Engineer: The starting design is a nanobody against a sugar phosphate isomerase from Bacillaceae. How does it sit?

Target: MGKENGEKMKLLFASTLAWSYPVDVVMKVAKEEKFFGVEVWAEHIWNYGTAPKKIEDTKKELDLALTMHAASWDLNLCALNSGIRQQSVEEIKRSIELAIKIGADNITFHPGKMTLPSFLVSMHEELLIESLDELVRFARREGVTLSLEMMEWKTKEFVTEPNVLKRVIDPFIPHLKTTFDVAHIPLHQDIREVWAATPNVGKIHISDATQDKLHLPLGVGSIKEDALHFFLHTEELPIVIEGFDRSKELTWLKKNLDYVKQGSLV

Starting nanobody: QVQLQESGGGLVQAGGSLRLSCAGSGRTSNIFVWAWFRQAPGKEREFVSSIIVPYGTTVYRDSVKGRFTIARDNAANAVYLQMNSLKPEDTAVYYCAAYDPVTDSLYWGQGTQVTVSS

The two are predicted to dock like this:
């Protein structure tokens, strides 16, 4: 659908939009619906215990691209407690190793959260940079690309704006990429200005949002249609439709597909 | 409730050393973080180093790692910043800070001038 004019749109969806199925089944859905690929969540693989070899074989059979969302639940790359921080680094390395085994690249991961008040954010930034140094060196040795996500504006998030993102990734450019998540940008901001200011983007996450909810199906929220269309027409970068759907009917994936088809992206 | 007084600043040649001290008085038993910040003329105040009391974790701004060392003396109710291999760009007023999570209060000292001449 998105390949009609000789330029290649790399449209993927997050495996979490089909949480009720193991990843190898999700990949079959992606092939049937003519997606470029799937962004596989590490926790999705581990939740089902799906063998990495099965995923790798399915990737080859179906000729799909895979990107990854690294483990993020209960991790903190800038934790004050050095044991928690060190283990969080090790869990991201486990995600990188999993990506290699399944043939995935462009691995999105979260920066972590503050545990002190915001006027001490610099302490968390320095701890994050130490974790990034270790992770970027590891990823380079393994030949994979890491992509640090710019987070939503919520309590204890601090890597939420382009200038903060630039500060923490600057020592690691060009090797460390960033993930731009359309839904993380506050609705009142000019998202195209934020986009233009965001450094070294290697992947787009896209979903709809309201002031109260993130990662809604496209067209269900309050993000302006021209903004959604702008990002869905981005070429040269992977575009990952995000969401979390536990239904067996794949209701949210279907809503996202209907939006993409109606938007003349065919 | 907490008062902080810095000392030990002064003029030093590049490559030299200084040791800053911060003496705390008042209700210091609940201090969770001791920190040093600095502010150069015409610039915003910036984080230099901290020590997180319950964990003993020390944190340093990247530009001072390996040159500066923070240490706490609980018996003397004090924190220190040993500054070695000083550079002209380290020139600033250095402030001690202390954070008390019980009152959610951040306390500041008055500052001490550090000048590094080339």
């Amino acid at each position: 659908m998105g390949k009609e004019n000789g330029e290649k749109m790399k449209l993927l969806f997050a495996s979490t939009l089909a949480w009720s199925y193991p990843v190898d089944v999700v990949m079959k859905v992606a092939k049937e619906e003519k997606f470029f690929g799937v962004e596989v969540w590490a926790e999705h693989i581990w939740n089902y215990g799906t063998a990495p070899k099965k995923i790798e074989d399915t990737k080859k059979e179906l000729d799909l691209a895979l990107t990854m969302h690294a483990a993020s639940w209960d991790l903190n790359l800038c934790a004050l407690n050095s044991g928690i921080r060190q283990q969080s680094v090790e869990e991201i390395k486990r995600s990188i190793e999993l990506a290699i085994k399944i043939g995935a690249d462009n691995i999105t991961f979260h920066p972590g959260k503050m545990t002190l008040p915001s006027f001490l954010v610099s302490m968390h930034e320095e701890l994050l940079i130490e974790s990034l140094d270790e992770l970027v060196r590891f990823a380079r040795r393994e030949g994979v690309t890491l992509s640090l996500e710019m987070m939503e504006w919520k309590t204890k998030e601090f890597v939420t704006e382009p200038n903060v993102l630039k500060r923490v990734i600057d020592p690691f450019i060009p090797h460390l990429k960033t993930t731009f998540d359309v839904a993380h940008i506050p609705l009142h901001q000019d998202i195209r200005e934020v986009w233009a200011a965001t450094p070294n983007v290697g992947k787009i996450h896209i979903s709809d949002a309201t002031q109260d909810k993130l990662h809604l199906p496209l067209g269900v929220g309050s993000i302006k249609e021209d903004a959604l269309h702008f990002f869905l027409h981005t070429e040269e970068l992977p575009i990952v439709i995000e969401g979390f759907d536990r239904s067996k009917e794949l209701t949210w994936l279907k809503k996202n597909l209907d939006y993409v088809k109606q938007g003349s992206l065919v | 409730q907490v008062q902080l007084q810095e000392s030990g600043g002064g003029l030093v040649q590049a490559g030299g050393s200084l040791r800053l001290s911060c003496a705390g008085s008042g209700r210091t038993s609940n201090i969770f973080v001791w920190a040093w910040f600095r502010q150069a003329p015409g610039k915003e105040r910036e984080f230099v180093s901290s020590i997180i009391v319950p964990y003993g974790t020390t944190v340093y701004r990247d530009s001072v790692k390996g040159r500066f060392t923070i240490a706490r003396d609980n018996a003397a109710n004090a924190v220190y910043l040993q500054m070695n291999s000083l550079k002209p760009e380290d020139t600033a007023v250095y402030y001690c800070a202390a954070y008390d999570p019980v009152t959610d209060s951040l306390y500041w000292g008055q500052g001490t001038q550090v000048t590094v001449s080339s």

Analyst: All structures and outcomes here are computed, and none is measured. Numbering runs sequentially along each chain, without an antibody scheme. The nanobody covers a largely hydrophobic patch of target loops and helix. Its Phe32, Ile52 and Tyr55 meet target Leu80, while Tyr99 in CDR3 lies against target Pro117, Phe119 and Leu120. Binder Val33, Phe47, Ser50 and Val59 gather around target Met123, and binder Lys65 forms a salt bridge with target Glu130.

Engineer: The first candidate swaps valine 33 to threonine and valine 59 to leucine. Val33 touches target Leu116 and Met123, and Val59 touches Met123, Glu126 and Leu127. What happens?

Analyst: Predicted affinity falls sharply, and no reliable binding arrangement emerges. A hydroxyl among hydrophobic groups or a longer side chain against the helix could be responsible. The starting design remains the reference, the design to beat.

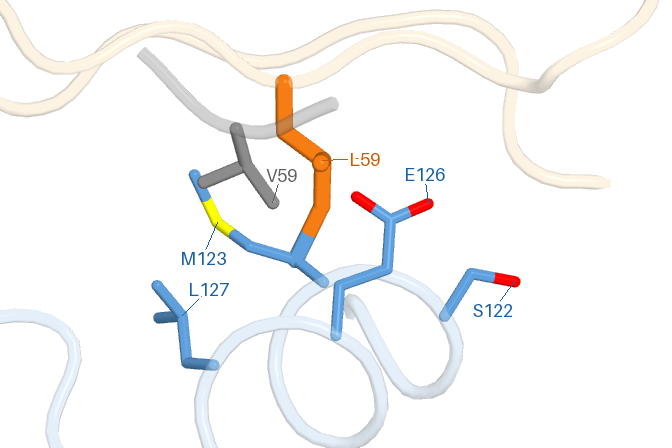
Valine 59 to leucine near target Met123, Glu126 and Leu127, with the old side chain gray, the new one orange and target residues blue. In every panel, a dashed line is a polar contact in that particular model; the text follows the consensus of the predictions, so the two can differ.

Engineer: What about valine 33 to threonine with aspartate 104 to leucine? Asp104 only grazes target Pro117.

Analyst: Predicted affinity decreases, again without a dependable placement. Both candidates share Thr33, which casts suspicion on a polar group there, but neither isolates it.

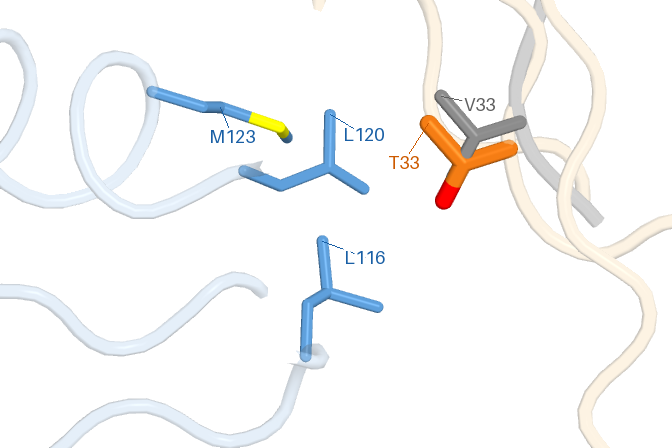
Valine 33 to threonine beside target Leu116, Leu120 and Met123.

Engineer: Next come asparagine 30 to aspartate and isoleucine 52 to tyrosine. Asn30 has no consistent target contact, while Ile52 rests on target Leu80 and Met123.

Analyst: The pair is predicted to boost binding and becomes the reference. Tyr52 touches target Leu80 and Leu116, and binder Val33 gains Leu120, though binder Phe32 loses Leu116 and Tyr55 loses Leu80. Asp30 stays clear of the target. The ring may suit those leucines, but the credit belongs to the pair.

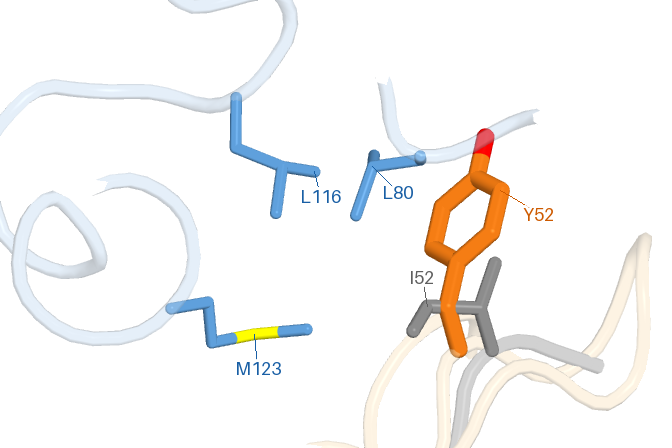
Isoleucine 52 to tyrosine among target Leu80, Leu116 and Met123.

Engineer: Then tyrosine 52 to serine, removing that ring from the leucines, with leucine 106 to glutamate. Leu106 currently contacts target Phe119 and Leu120.

Analyst: Predicted affinity rises, and both swaps carry forward. Ser52 keeps target Leu80, and Glu106 keeps Phe119. Binder Phe32 picks up Leu80 and Leu116 and binder Phe37 reaches Phe119, while Val33 loses Leu120 and Met123. So the ring is dispensable here. Serine may leave room for Phe32, although the two swaps cannot be separated.

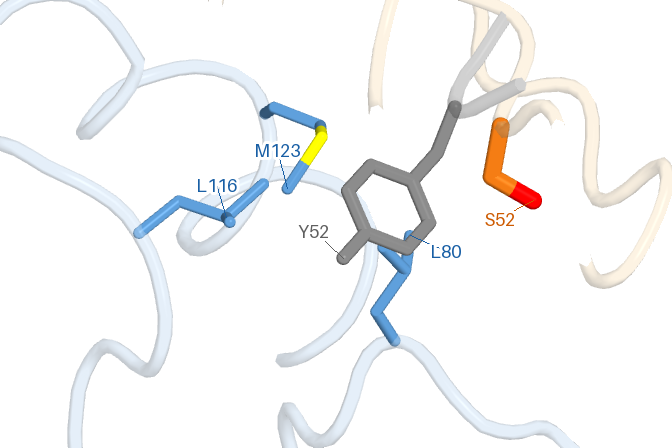
Tyrosine 52 to serine near target Leu80, Leu116 and Met123.

Engineer: Glu106 lies against target Phe119. How does glutamate 106 to tyrosine fare?

Analyst: It is predicted to diminish binding greatly. Tyr106 hydrogen-bonds to the backbone of target Ser118 and Phe119, and binder Phe32 and Val33 find new partners in Thr115 and Phe119. Those gains do not explain the loss, and they show that new hydrogen bonds need not improve a design.

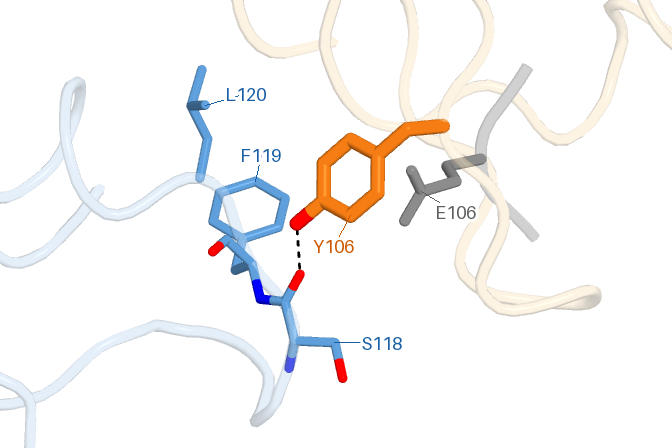
Glutamate 106 to tyrosine beside target Ser118, Phe119 and Leu120.

Engineer: Suppose we combine tyrosine 99 to tryptophan with glutamate 106 to valine. Tyr99 now touches target Leu116, Pro117 and Phe119, the last shared with Glu106.

Analyst: Predicted affinity falls. Both new residues keep the old partners, and binder Val33 adds Leu120, so the contacts offer little explanation. The larger ring or the missing charge could be the cost.

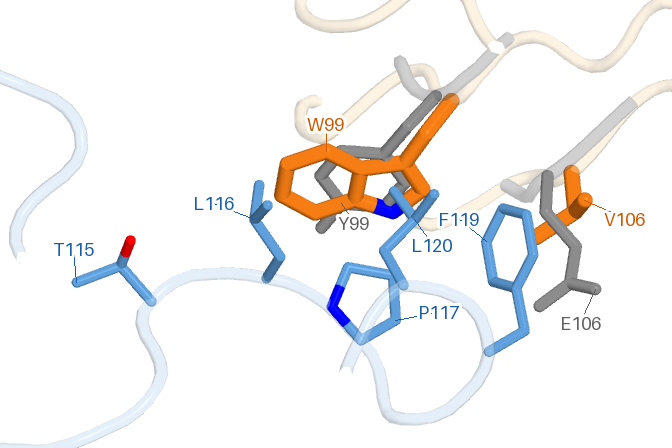
Tyrosine 99 to tryptophan and glutamate 106 to valine near target Leu116, Pro117 and Phe119.

Engineer: And serine 50 to valine with valine 59 to isoleucine? Both old residues touch target Met123, and Val59 also meets Glu126 and Leu127.

Analyst: Predicted affinity holds about level, so the reference stays. Val50 keeps Met123, and Ile59 keeps Met123 and Leu127 but loses Glu126. Binder Thr57 loses its hydrogen bond to the target's Leu80 backbone, and binder Asp62 sits near the like-charged Glu126. These costs may cancel any benefit of extra hydrophobic surface.

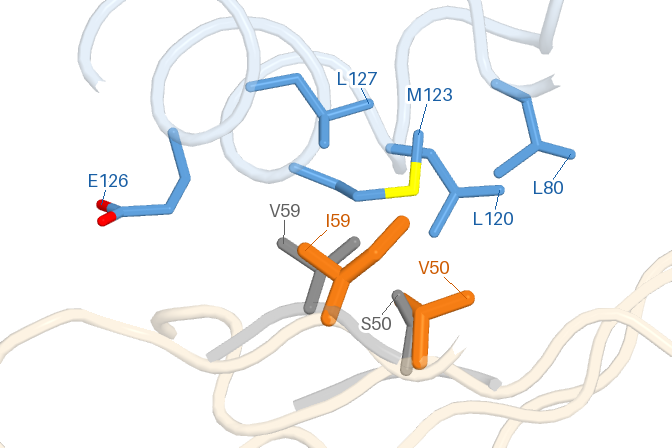
Serine 50 to valine and valine 59 to isoleucine around target Met123, Glu126 and Leu127.

Engineer: Ala97 just brushes target Phe119. What does alanine 97 to serine do?

Analyst: Predicted affinity is essentially unchanged, and the swap is not kept. Ser97 brushes the same ring, suggesting room for a small hydroxyl but nothing to gain from it.

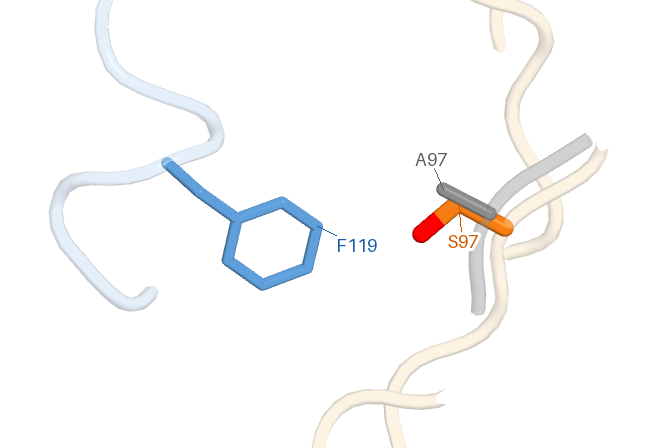
Alanine 97 to serine near target Phe119.

Engineer: Take alanine 97 to valine, at that same light contact, plus tyrosine 99 to proline, replacing the ring along target Leu116, Pro117 and Phe119.

Analyst: Together they are predicted to diminish binding. Val97 makes no lasting contact, and Pro99 touches Phe119 and Leu120 but misses Leu116 and Pro117. Binder Phe37 and Trp108 both lose Phe119. The cluster around that target ring seems to loosen, through either swap or both.

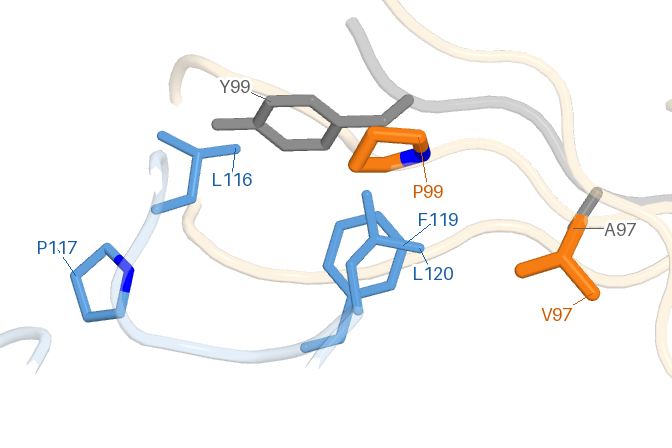
Alanine 97 to valine and tyrosine 99 to proline near target Pro117, Phe119 and Leu120.

Engineer: In the reference, Val33 rests against target Leu116. What about valine 33 to tyrosine?

Analyst: Predicted affinity falls steeply, and the complex has no trustworthy arrangement. Tyrosine is probably too large for this spot. Together with the threonine candidates, that suggests a preference for something both compact and nonpolar.

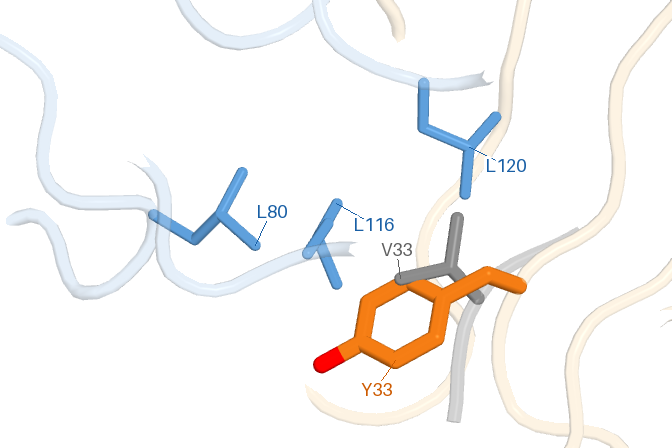
Valine 33 to tyrosine near target Leu80, Leu116 and Leu120.

Engineer: Serine 50 to glycine removes a side chain that touches target Met123. How does that come out?

Analyst: Predicted affinity increases, making this the reference. Gly50 hardly contacts Met123, but binder Val33 regains Met123 and Leu120, and Tyr99 regains Leu120. Binder Phe32, Ser52 and Thr57 give up packing against Leu80. The freed space may let the target helix settle closer to Val33, an opening that neither serine nor valine provides.

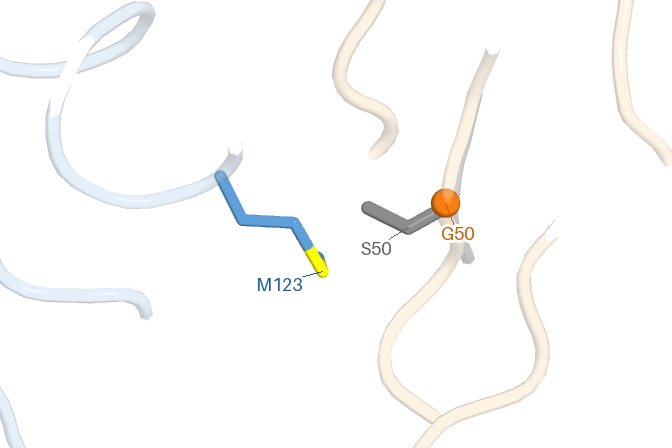
Serine 50 to glycine beside target Met123.

Engineer: What about valine 59 to leucine alone? Val59 still meets target Met123, Glu126 and Leu127.

Analyst: Here predicted affinity decreases. Leu59 keeps those partners, but binder Thr57 loses its hydrogen bond to the Leu80 backbone, and binder Lys65 its salt bridge to Glu130. Isoleucine also came with the loss of that hydrogen bond, so extra bulk may displace neighbors, though that earlier pair broke even.

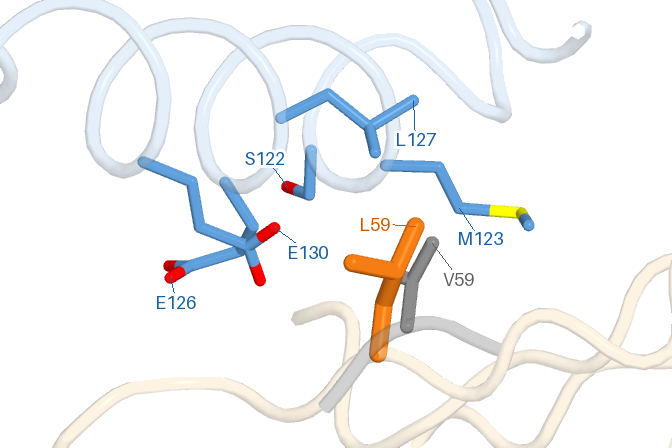
Valine 59 to leucine near target Met123, Glu126, Leu127 and Glu130.

Engineer: Now valine 59 to lysine, facing those same helix residues, with alanine 98 to phenylalanine. Ala98 skims target Phe119.

Analyst: Predicted affinity decreases drastically, with no credible docking arrangement. Despite the nearby target glutamates, lysine may fit poorly against Met123 and Leu127, or phenylalanine may crowd the base of CDR3. Neither is isolated.

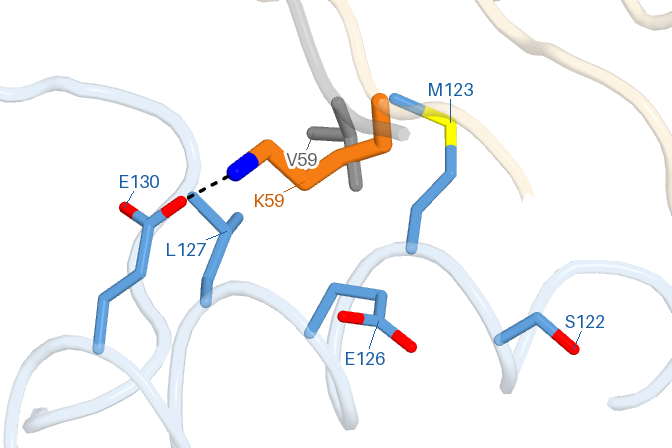
Valine 59 to lysine near target Met123, Glu126, Leu127 and Glu130.

Engineer: And glutamate 106 to asparagine, where the glutamate touches target Phe119?

Analyst: A large fall in predicted affinity follows. Asn106 keeps Phe119, but binder Phe37 loses it, Val33 loses Leu116, and Lys65 loses a salt bridge to target Glu126. New contacts, including binder Pro101 with Leu116, do not compensate. Tyrosine, valine and asparagine all lack the negative charge, which may matter, though no salt bridge from Glu106 to the target accounts for it.

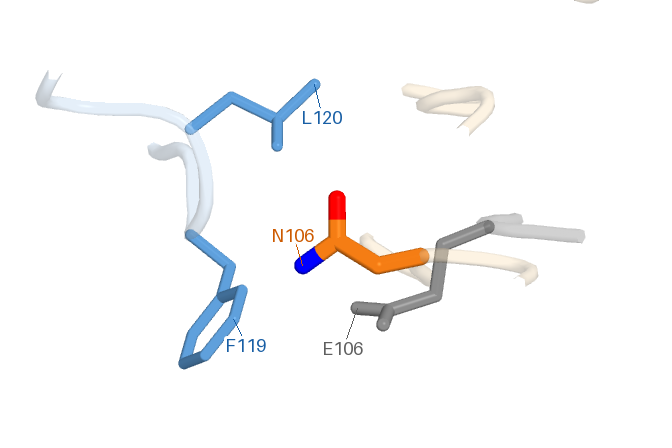
Glutamate 106 to asparagine beside target Phe119 and Leu120.

Engineer: Consider alanine 97 to isoleucine with tyrosine 99 to arginine. Ala97 grazes target Phe119, and Tyr99 covers Pro117, Phe119 and Leu120.

Analyst: This is predicted to diminish binding severely. The nanobody shifts position, with Ile97 off the target and Arg99 touching Leu120 and hydrogen-bonding to the Ser118 backbone. Binder Val33 loses Leu116, Phe37 loses Phe119, and Lys65 loses its bridge to Glu126. Either swap could unsettle the hydrophobic cluster.

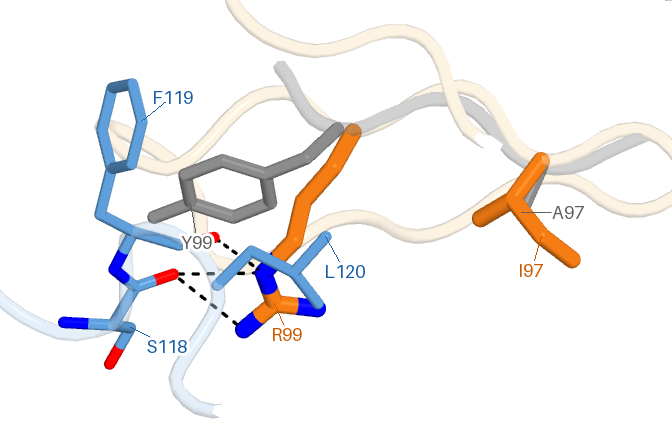
Alanine 97 to isoleucine and tyrosine 99 to arginine near target Ser118, Phe119 and Leu120, with the old binder laid onto the new pose.

Engineer: What does tyrosine 99 to arginine do alone, starting from those same contacts?

Analyst: Predicted affinity again falls sharply, so arginine suffices for a large loss. It touches target Leu116, Ser118 and Phe119 and hydrogen-bonds to the Pro117 backbone, but binder Phe32 and Val33 lose Leu116, and Phe37 loses Leu120. With the tryptophan and proline candidates, this suggests that tyrosine's size and flat ring suit the loop.

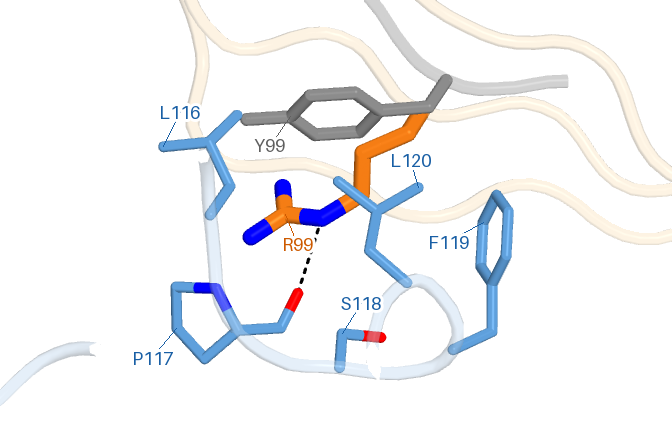
Tyrosine 99 to arginine among target Leu116, Pro117, Ser118, Phe119 and Leu120.

Engineer: Which design is best overall?

Analyst: The Gly50 reference. Relative to the start, it carries asparagine 30 to aspartate, serine 50 to glycine, isoleucine 52 to serine and leucine 106 to glutamate. Its predicted affinity is far higher, with moderate confidence in the modelled interface.

Final nanobody: QVQLQESGGGLVQAGGSLRLSCAGSGRTSDIFVWAWFRQAPGKEREFVSGISVPYGTTVYRDSVKGRFTIARDNAANAVYLQMNSLKPEDTAVYYCAAYDPVTDSEYWGQGTQVTVSS

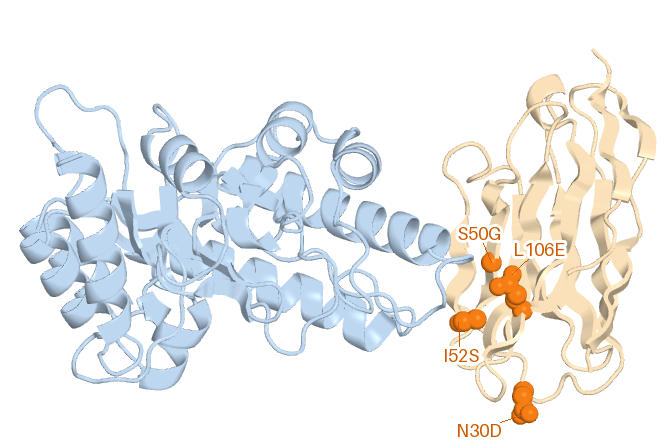
The whole final complex, with the target pale blue, the binder pale orange and side chains that differ from the start as orange spheres.

Engineer: So what does this target want from a binder?

Analyst: The predictions favor a close hydrophobic fit around target Leu116, Phe119, Leu120 and Met123. On the binder, that means compact, nonpolar Val33 and Val59, and Tyr99 against the loop, supported by aromatic Phe32, Phe37, Phe47 and Trp108. They favor glycine at 50 and glutamate at 106, and accept a small residue at 52. Around the edges, binder Tyr55 meets target Leu80 and Asn81, Thr57 bonds to the Leu80 backbone, and Lys65 pairs with Glu126 and Glu130.

They disfavor tyrosine at 33, leucine at 59, arginine at 99, and tyrosine or asparagine at 106. Threonine at 33 and larger residues at 97 or 98 are suspect only from paired swaps. Above all, they favor preserving the shared hydrophobic fit over adding bulk or isolated hydrogen bonds.